# Design review: a minibinder against an archaeal peptidase C-terminal domain protein

The target was a protein from Nitrososphaerota containing an archaeal/bacterial peptidase C-terminal domain; the sequence used may represent a single domain. Its site was a stretch of β-strands rich in tyrosines and aliphatic side chains, bordered by polar loops and a helical segment.

Target sequence: MSDRDSGNKETRPFTLNSTSDLKLKLRITARADLRYVVLAWYLYEVGSTTSFKTGSINEELGAVEFYLTAIPAGNWYISVLAANCNWRLIHAGRL

Starting binder, 65 residues: SEFQEAFEAIKERAKFDPVNAEIGLKALYKVLKAYLKDNPEPDEEIEKLLKEVKKLLKEIRAMQQ

Predicted complex (target, then binder):
């Protein structure tokens, strides 16, 4: 939603009807030196307190993609932790 | 600072997802170290935050024993 700061923000949930491979695509714009940018993401099943997959960027900006394999059927969302950047989730779903 | 805000968010996540909160915490740790190296003038806020980050990392790792 917001194109400003970022802290912890969650995507709208999305549904998988079967075990699926997913793409997570973000657009990341630095608000400071690239080396001071923090972004991590966490894939949660709705109702779960333990993320199923997680990742982070390492000195990357712009359109950044993560590919996730074998995600079970269910309702899912992405939670994002960020500092010194703006981000937007462009795509989170099946390939 | 945004570093402090990120740390607070990590602490909240660690209450329910400590193992995975470590991913963001390690990323923050790396960035804080780079910041202090780049800025030789003492920065009390960042130095204090780095200590808190290291403490939380130790606490999270202790939970996994």

The binder's first helix ran from target R31 and N84, past L81, to Y42 and Y44. Binder D17, in the connecting loop, met the target loop around S51, and the second helix ran back toward target R35 and Y36. All structures and binding effects here were predicted by a model, and experiments might show otherwise.

Each candidate was made from, and compared with, the incumbent, meaning the best design up to that point.

## R13E, D17E, Y35H and D38T

Binder R13 had rested against target Y42 and hydrogen-bonded to Y44 and S79, while binder D17 bonded to target Y44 and S51. Binder Y35 and D38 had leaned on target Y36, with D38 also forming a salt bridge to target R35.

Computed binding went down sharply, and the candidate could not be placed reliably on the target. Disturbing polar contacts at both ends of the interface may have been too much, but no single change could be blamed.

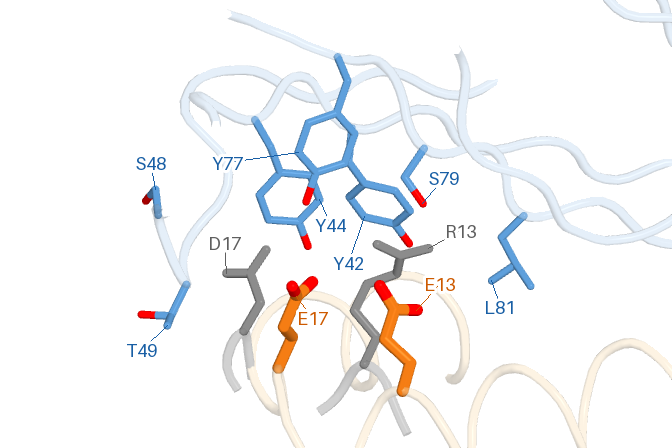
Binder changes D17E and R13E are shown with old side chains in gray and new ones in orange, beside target Y42, Y44, T49 and S79 in blue. These views use one predicted model apiece and draw its polar contacts as dashes; the description keeps to bonds found in a majority of the models.

## F16N, A21M, L28Y and V31I

The ring of binder F16 had lain against target Y44 and T49. In the second helix, A21 and L28 had grazed target Y42 and V38 respectively, and V31 had sat against target Y36 and V38.

The result was a large drop in computed binding. No dependable complex emerged to explain it, though enlarging three side chains on one helix could have crowded the target's strands.

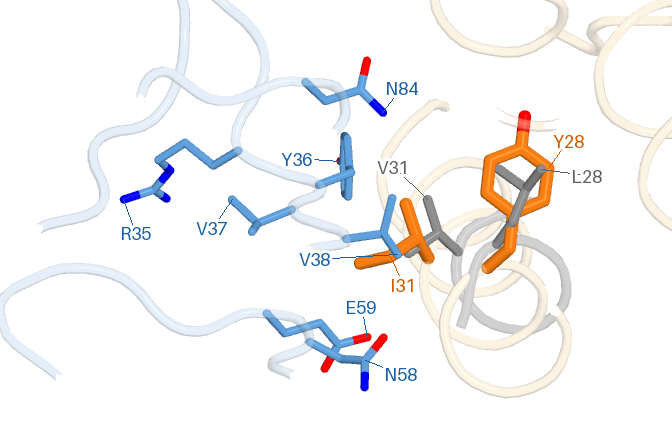
Binder V31I and L28Y appear with target Y36, V38 and N58.

## E2I, R13E and F16K

Binder E2 had formed a salt bridge with target R31 and a hydrogen bond to the target's N84 backbone. Farther along the helix, R13 and F16 had both contacted target Y44.

Computed binding again fell far below the incumbent's, with no convincing binding mode. Isoleucine cannot form a salt bridge, and the other changes reversed a charge and removed a ring, so any of them might have contributed.

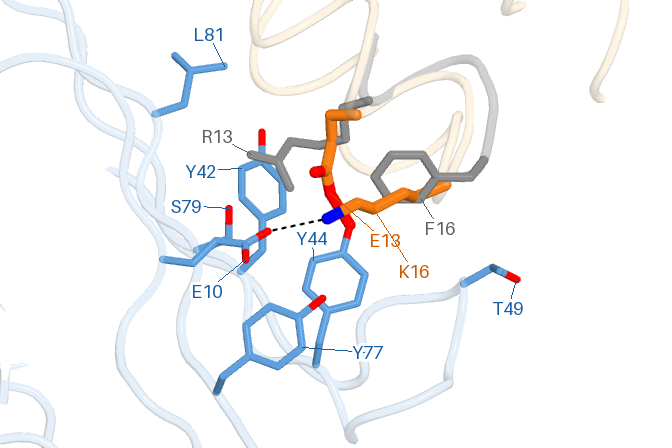
Target Y42, Y44 and T49 are drawn around binder R13E and F16K.

## E2D, F3A, R13W and D38Y

These changes replaced binder E2 and D38, the partners of target R31 and R35. They also replaced F3, which had brushed target Y36 and N84, and R13, which had lain over target Y42.

Together they sent computed binding steeply down and left the binder's position uncertain. Both salt bridges may have suffered, since aspartate has less reach than glutamate and tyrosine is uncharged.

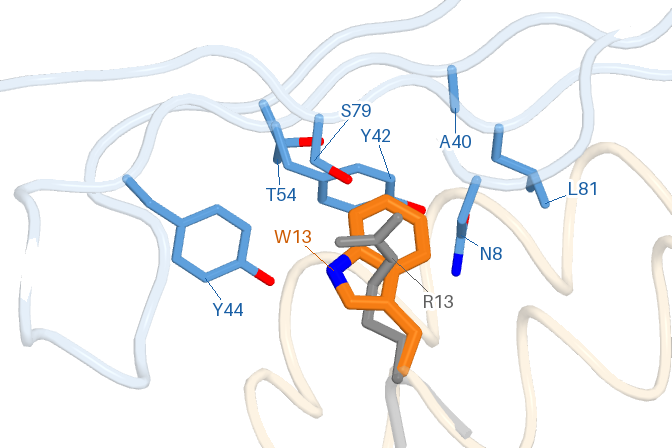
Binder R13W is laid onto the earlier design's pose, near target Y42, Y44 and L81.

## E2R, A6V, N20D and K30E

Binder E2 had paired with target R31, and binder A6 had only just reached target L81, A82 and A83. Binder N20 and K30 had hydrogen-bonded to target S51 and N58 respectively.

Computed binding went down heavily. The model offered no trustworthy arrangement, so repulsion between the new arginine and target R31 remained only a plausible cause.

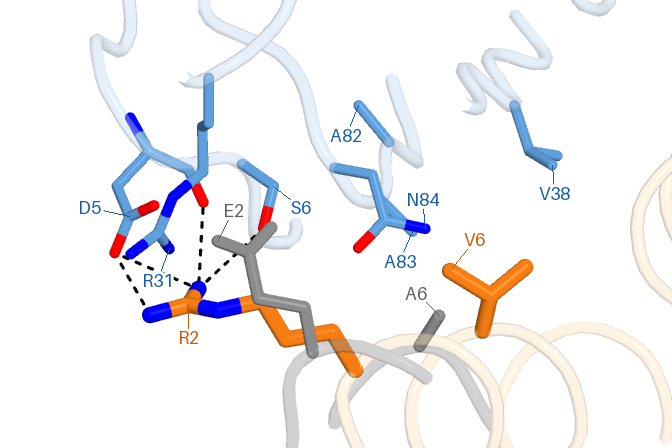
Binder E2R and A6V are seen alongside target R31, A82, A83 and N84.

## I10V, D17F and A34G

Binder I10 had contacted target L81, binder D17 had bonded to target Y44 and S51, and binder A34 had skimmed target Y36.

A large fall in computed binding left the starting design as the incumbent. There was no credible complex to inspect. Phenylalanine could not have supplied aspartate's hydrogen bonds, however, and glycine may have loosened the second helix.

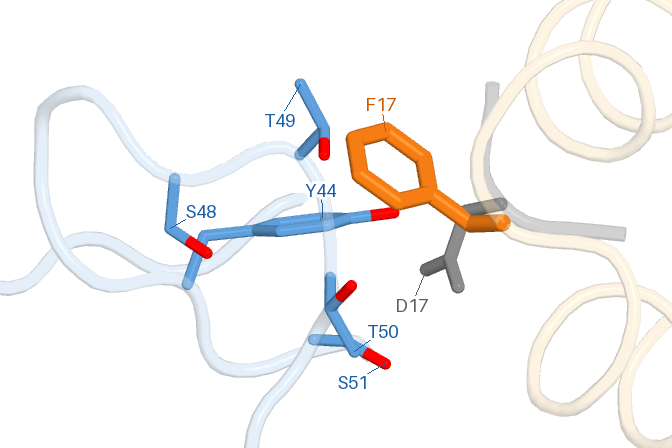
Binder D17F is shown by target Y44, T49, T50 and S51.

## A6V, I10L, R13Q and A27K

Binder A6 had made glancing contact with target L81 through A83, as had binder A27 with target V38. Binder I10 had rested on target L81, and R13 had engaged target Y42, Y44 and S79.

Computed binding went up, and all four changes passed into the new incumbent. Binder V6 now fitted against target L81, A82 and A83, L10 kept the contact with L81, and K27 hydrogen-bonded to the backbone of target I57. Binder Q13 stayed on target Y42 without arginine's hydrogen bonds.

Elsewhere, binder F3, E5 and A9 gained contacts with target A83, N8 and L81 respectively, while F16 and D17 let go of target Y44. A closer hydrophobic fit along the first helix probably helped, although no change was tested alone. A6V had also appeared in an earlier loser, a reminder that a group's outcome need not reflect each member.

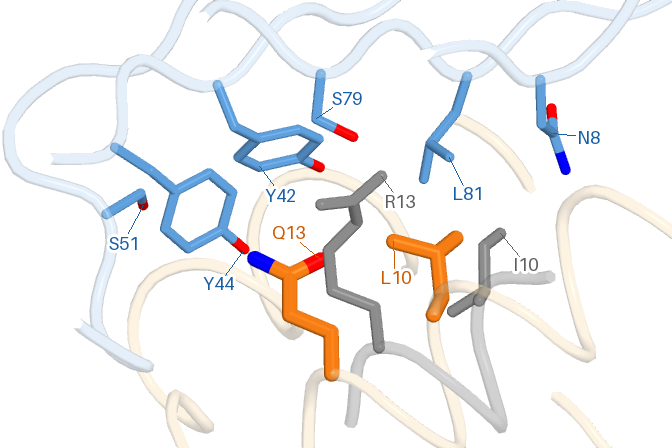
Binder R13Q and I10L appear with target Y42, Y44, S79 and L81.

## F3M, A9L and F16M

In the incumbent, binder F3, A9 and F16 had touched target A83, L81 and T49 respectively.

Computed binding held about level, and the changes were not kept. Binder L9 reached target N8 as well as L81, and M16 stayed on target T49. However, M3 made only faint contact, and binder V6 drew away from target L81 and A83. Gains and losses may have cancelled.

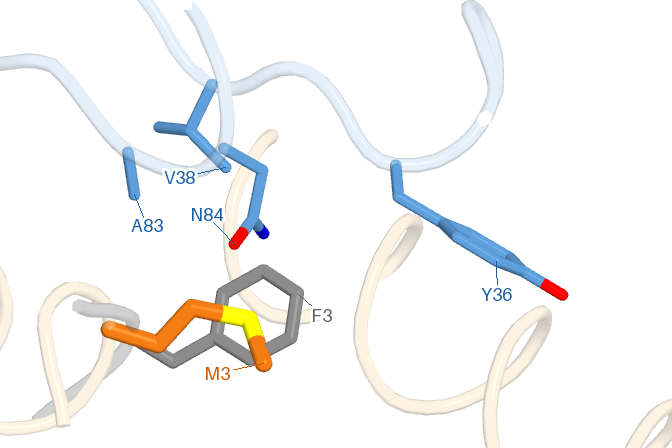
Target Y36, V38, A83 and N84 are drawn near binder F3M.

## A9D, L10F, F16Y and L28E

Binder A9 and L10 had shared target L81, F16 had met target T49, and L28 had lightly touched target V38.

Computed binding dropped a long way, and the binder was modelled on a different surface. There, D9 and E28 formed salt bridges with target K25 and R88, and Y16 lay among target F14, L16, L22 and H91. Charge and bulk beside hydrophobic L81 may have disfavored the original site, and the new contacts evidently did not compensate.

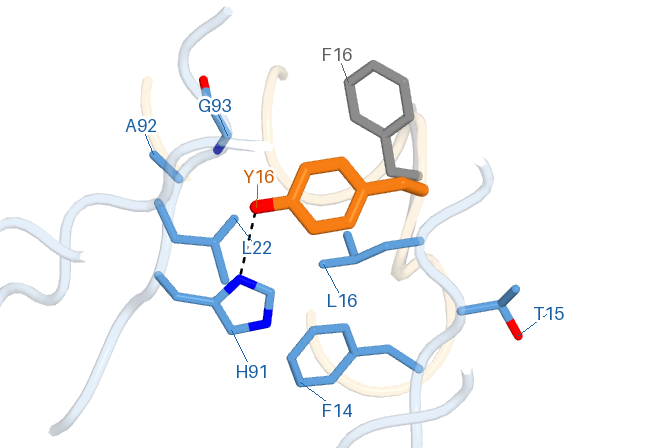
Binder F16Y is shown among target F14, L16, L22 and H91, with the old binder laid onto the new pose.

## A9I, Q13L and V31L

Binder A9 had lain against target L81, Q13 against target Y42, and V31 against target Y36 and V38.

These changes brought computed binding far down, and no well-defined complex remained to show why. The new hydrophobic side chains may have had unsuitable shapes, or glutamine's polar end may have mattered.

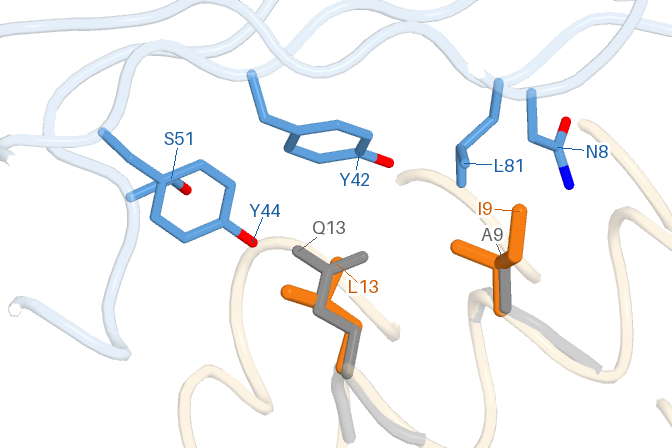
Binder A9I and Q13L are overlaid on the earlier design's pose, beside target N8, Y42 and L81.

## F3Y, D17S, A34G and Y35D

Binder F3 had contacted target A83, and D17 had touched target T50 while bonding to the side chain and backbone of S51. Binder Y35 and, marginally, A34 had met target Y36.

Computed binding went down, though less drastically. Binder Y3 added a hydrogen bond to target N84, and D35 still touched target Y36, but G34 had no lasting contact. Binder S17 retained only the bond to the target's S51 backbone. A weaker hold on that loop, or a helix softened by glycine, could explain the decline.

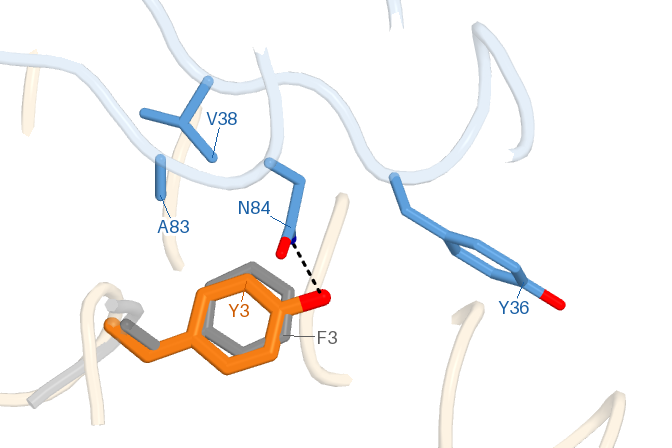
Binder F3Y appears beside target Y36, A83 and N84.

## V6T, D17Y, K30M and A34E

Binder V6 had covered target L81 through A83, and D17 had held target S51. Binder K30 and A34 had been at the edge of contact with target N58 and Y36 respectively.

The loss of computed binding was large, and the binder's placement was unresolved. As with D17F, a ring may have fitted poorly against the polar loop; threonine also brought a hydroxyl to a hydrophobic contact.

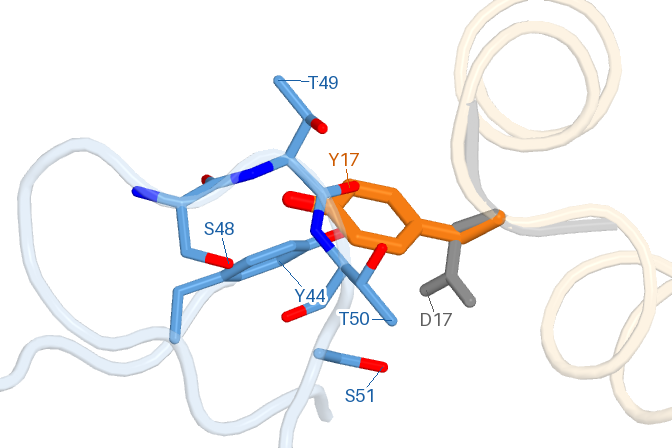
Binder D17Y is superimposed on the earlier design's pose, with target Y44, T49, T50 and S51.

## E5S, I23V and Y35F

Binder E5 had hydrogen-bonded through its backbone to target N8, I23 had grazed target T54, and Y35 had leaned on target Y36.

Computed binding rose, making this candidate the incumbent with all three changes. Binder S5 preserved the backbone bond, and F35 stayed against target Y36 without a hydroxyl. The smaller V23 settled onto target T54, as did binder N20. Binder D17 moved into closer contact with target S51, and the F16 backbone bonded to target T50. Trimming position 23 may have let this region seat better, but its effect was not isolated.

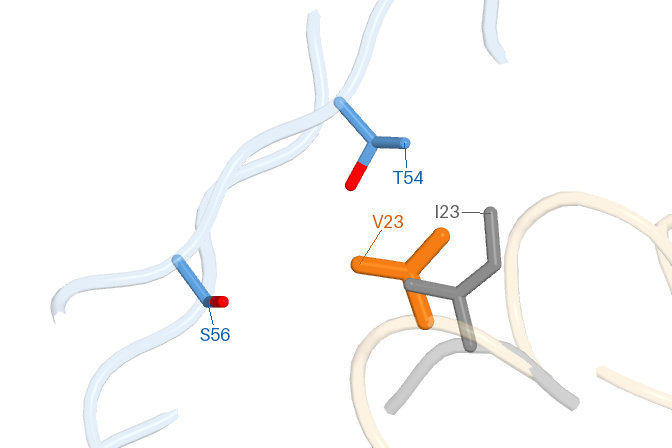
Binder I23V is drawn with target T54 and S56.

## E2Q, L10E, Q13L and G24N

Binder E2 had supplied the salt bridge to target R31, and L10 had contacted target L81. Binder Q13 had rested on target Y42, to which the backbone of G24 was hydrogen-bonded.

Computed binding plunged. Binder Q2 lacked the salt bridge, and although E10 and N24 bonded to target Y42, binder K27 and K30 lost their bonds to target I57 and N58. Likely costs included the missing charge pair, a carboxylate beside target L81, and a side chain where glycine had allowed a close approach.

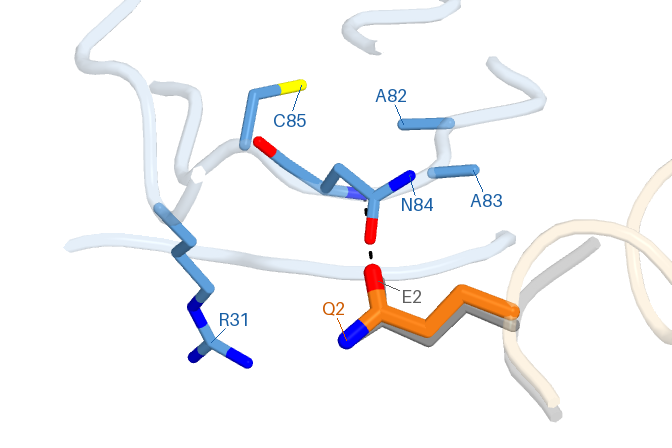
Binder E2Q is shown near target R31, A83 and N84.

## F16T, L32V and K37E

Binder F16 had touched target T49 and bonded through its backbone to target T50. Binder L32 and K37 had made no consistent contact with the target.

Computed binding was essentially unchanged, so the incumbent stayed. Binder T16 preserved those contacts and added a hydrogen bond to the target's T49 backbone, suggesting that the ring was dispensable. Binder K30 lost its bond to target N58 with no evident net cost.

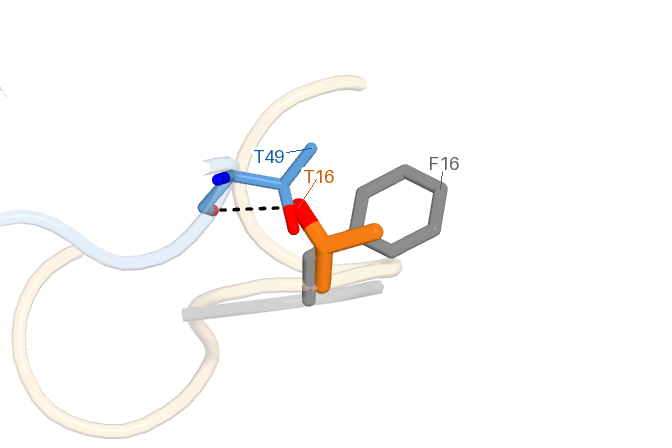
Binder F16T appears next to target T49.

## E2M, F16W and K30R

Binder E2 had paired with target R31, F16 had engaged target T49 and T50, and K30 had bonded to target N58.

Computed binding went down by a wide margin. Binder M2 touched target N84 but made no salt bridge, W16 lost the bond to target T50, and R30 found no stable partner. Binder V23 and G24 also lost their contacts with target T54 and Y42. The interface appeared to loosen broadly, perhaps partly because the charge pair was gone.

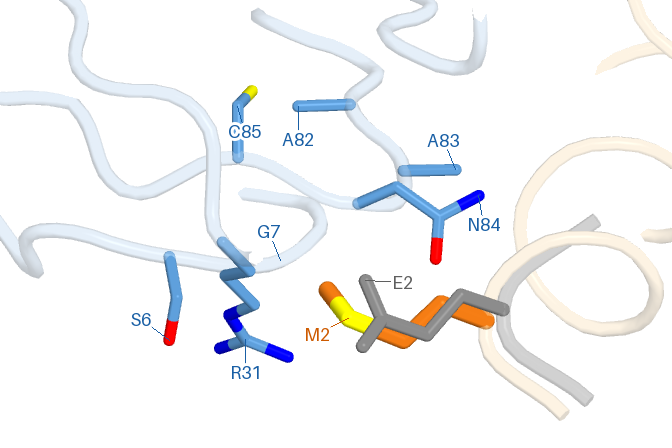
Binder E2M is drawn among target R31, A82, A83 and N84.

## The resulting design

The best design overall combined A6V, I10L, R13Q and A27K with E5S, I23V and Y35F. Its computed binding was far above the starting design's, and its interface was predicted with confidence.

Final sequence: SEFQSVFEALKEQAKFDPVNAEVGLKKLYKVLKAFLKDNPEPDEEIEKLLKEVKKLLKEIRAMQQ

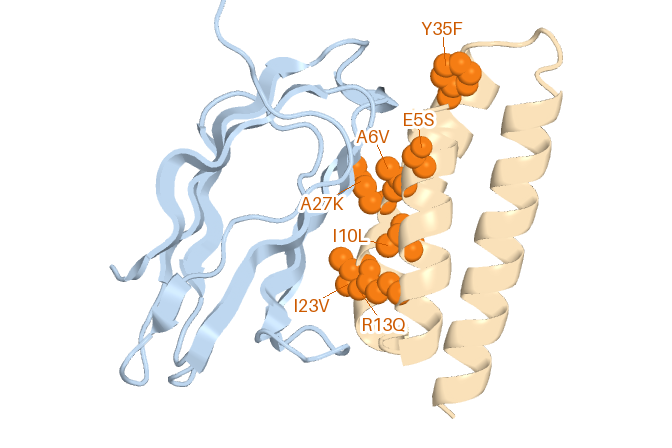
The whole final complex shows the target in pale blue and the binder in pale orange, with side chains that differ from the start as orange spheres.

## What the predictions favored

Because changes always came in groups, these preferences were inferences. On the binder's first helix, the predictions favored glutamate at position 2 opposite target R31; every candidate replacing it fell sharply. Hydrophobic F3, V6, A9 and L10 covered the target's L81 to A83 strand, and neutral, polar Q13 lay on target Y42.

Around the binder's loop, they favored short hydrogen-bonding side chains, D17 and N20, at target S51. Position 16 tolerated methionine or threonine in place of phenylalanine. On the second helix, compact V23 and G24 suited target T54 and Y42, and K27 reached the target's I57 backbone. Nonpolar V31 and F35 met target Y36, and acidic D38 paired with target R35.

The predictions argued against replacing binder E2, D17 or D38, placing acidic side chains beside target L81, or enlarging several interface residues at once. They favored a close fit that preserved the polar contacts at the site's edges.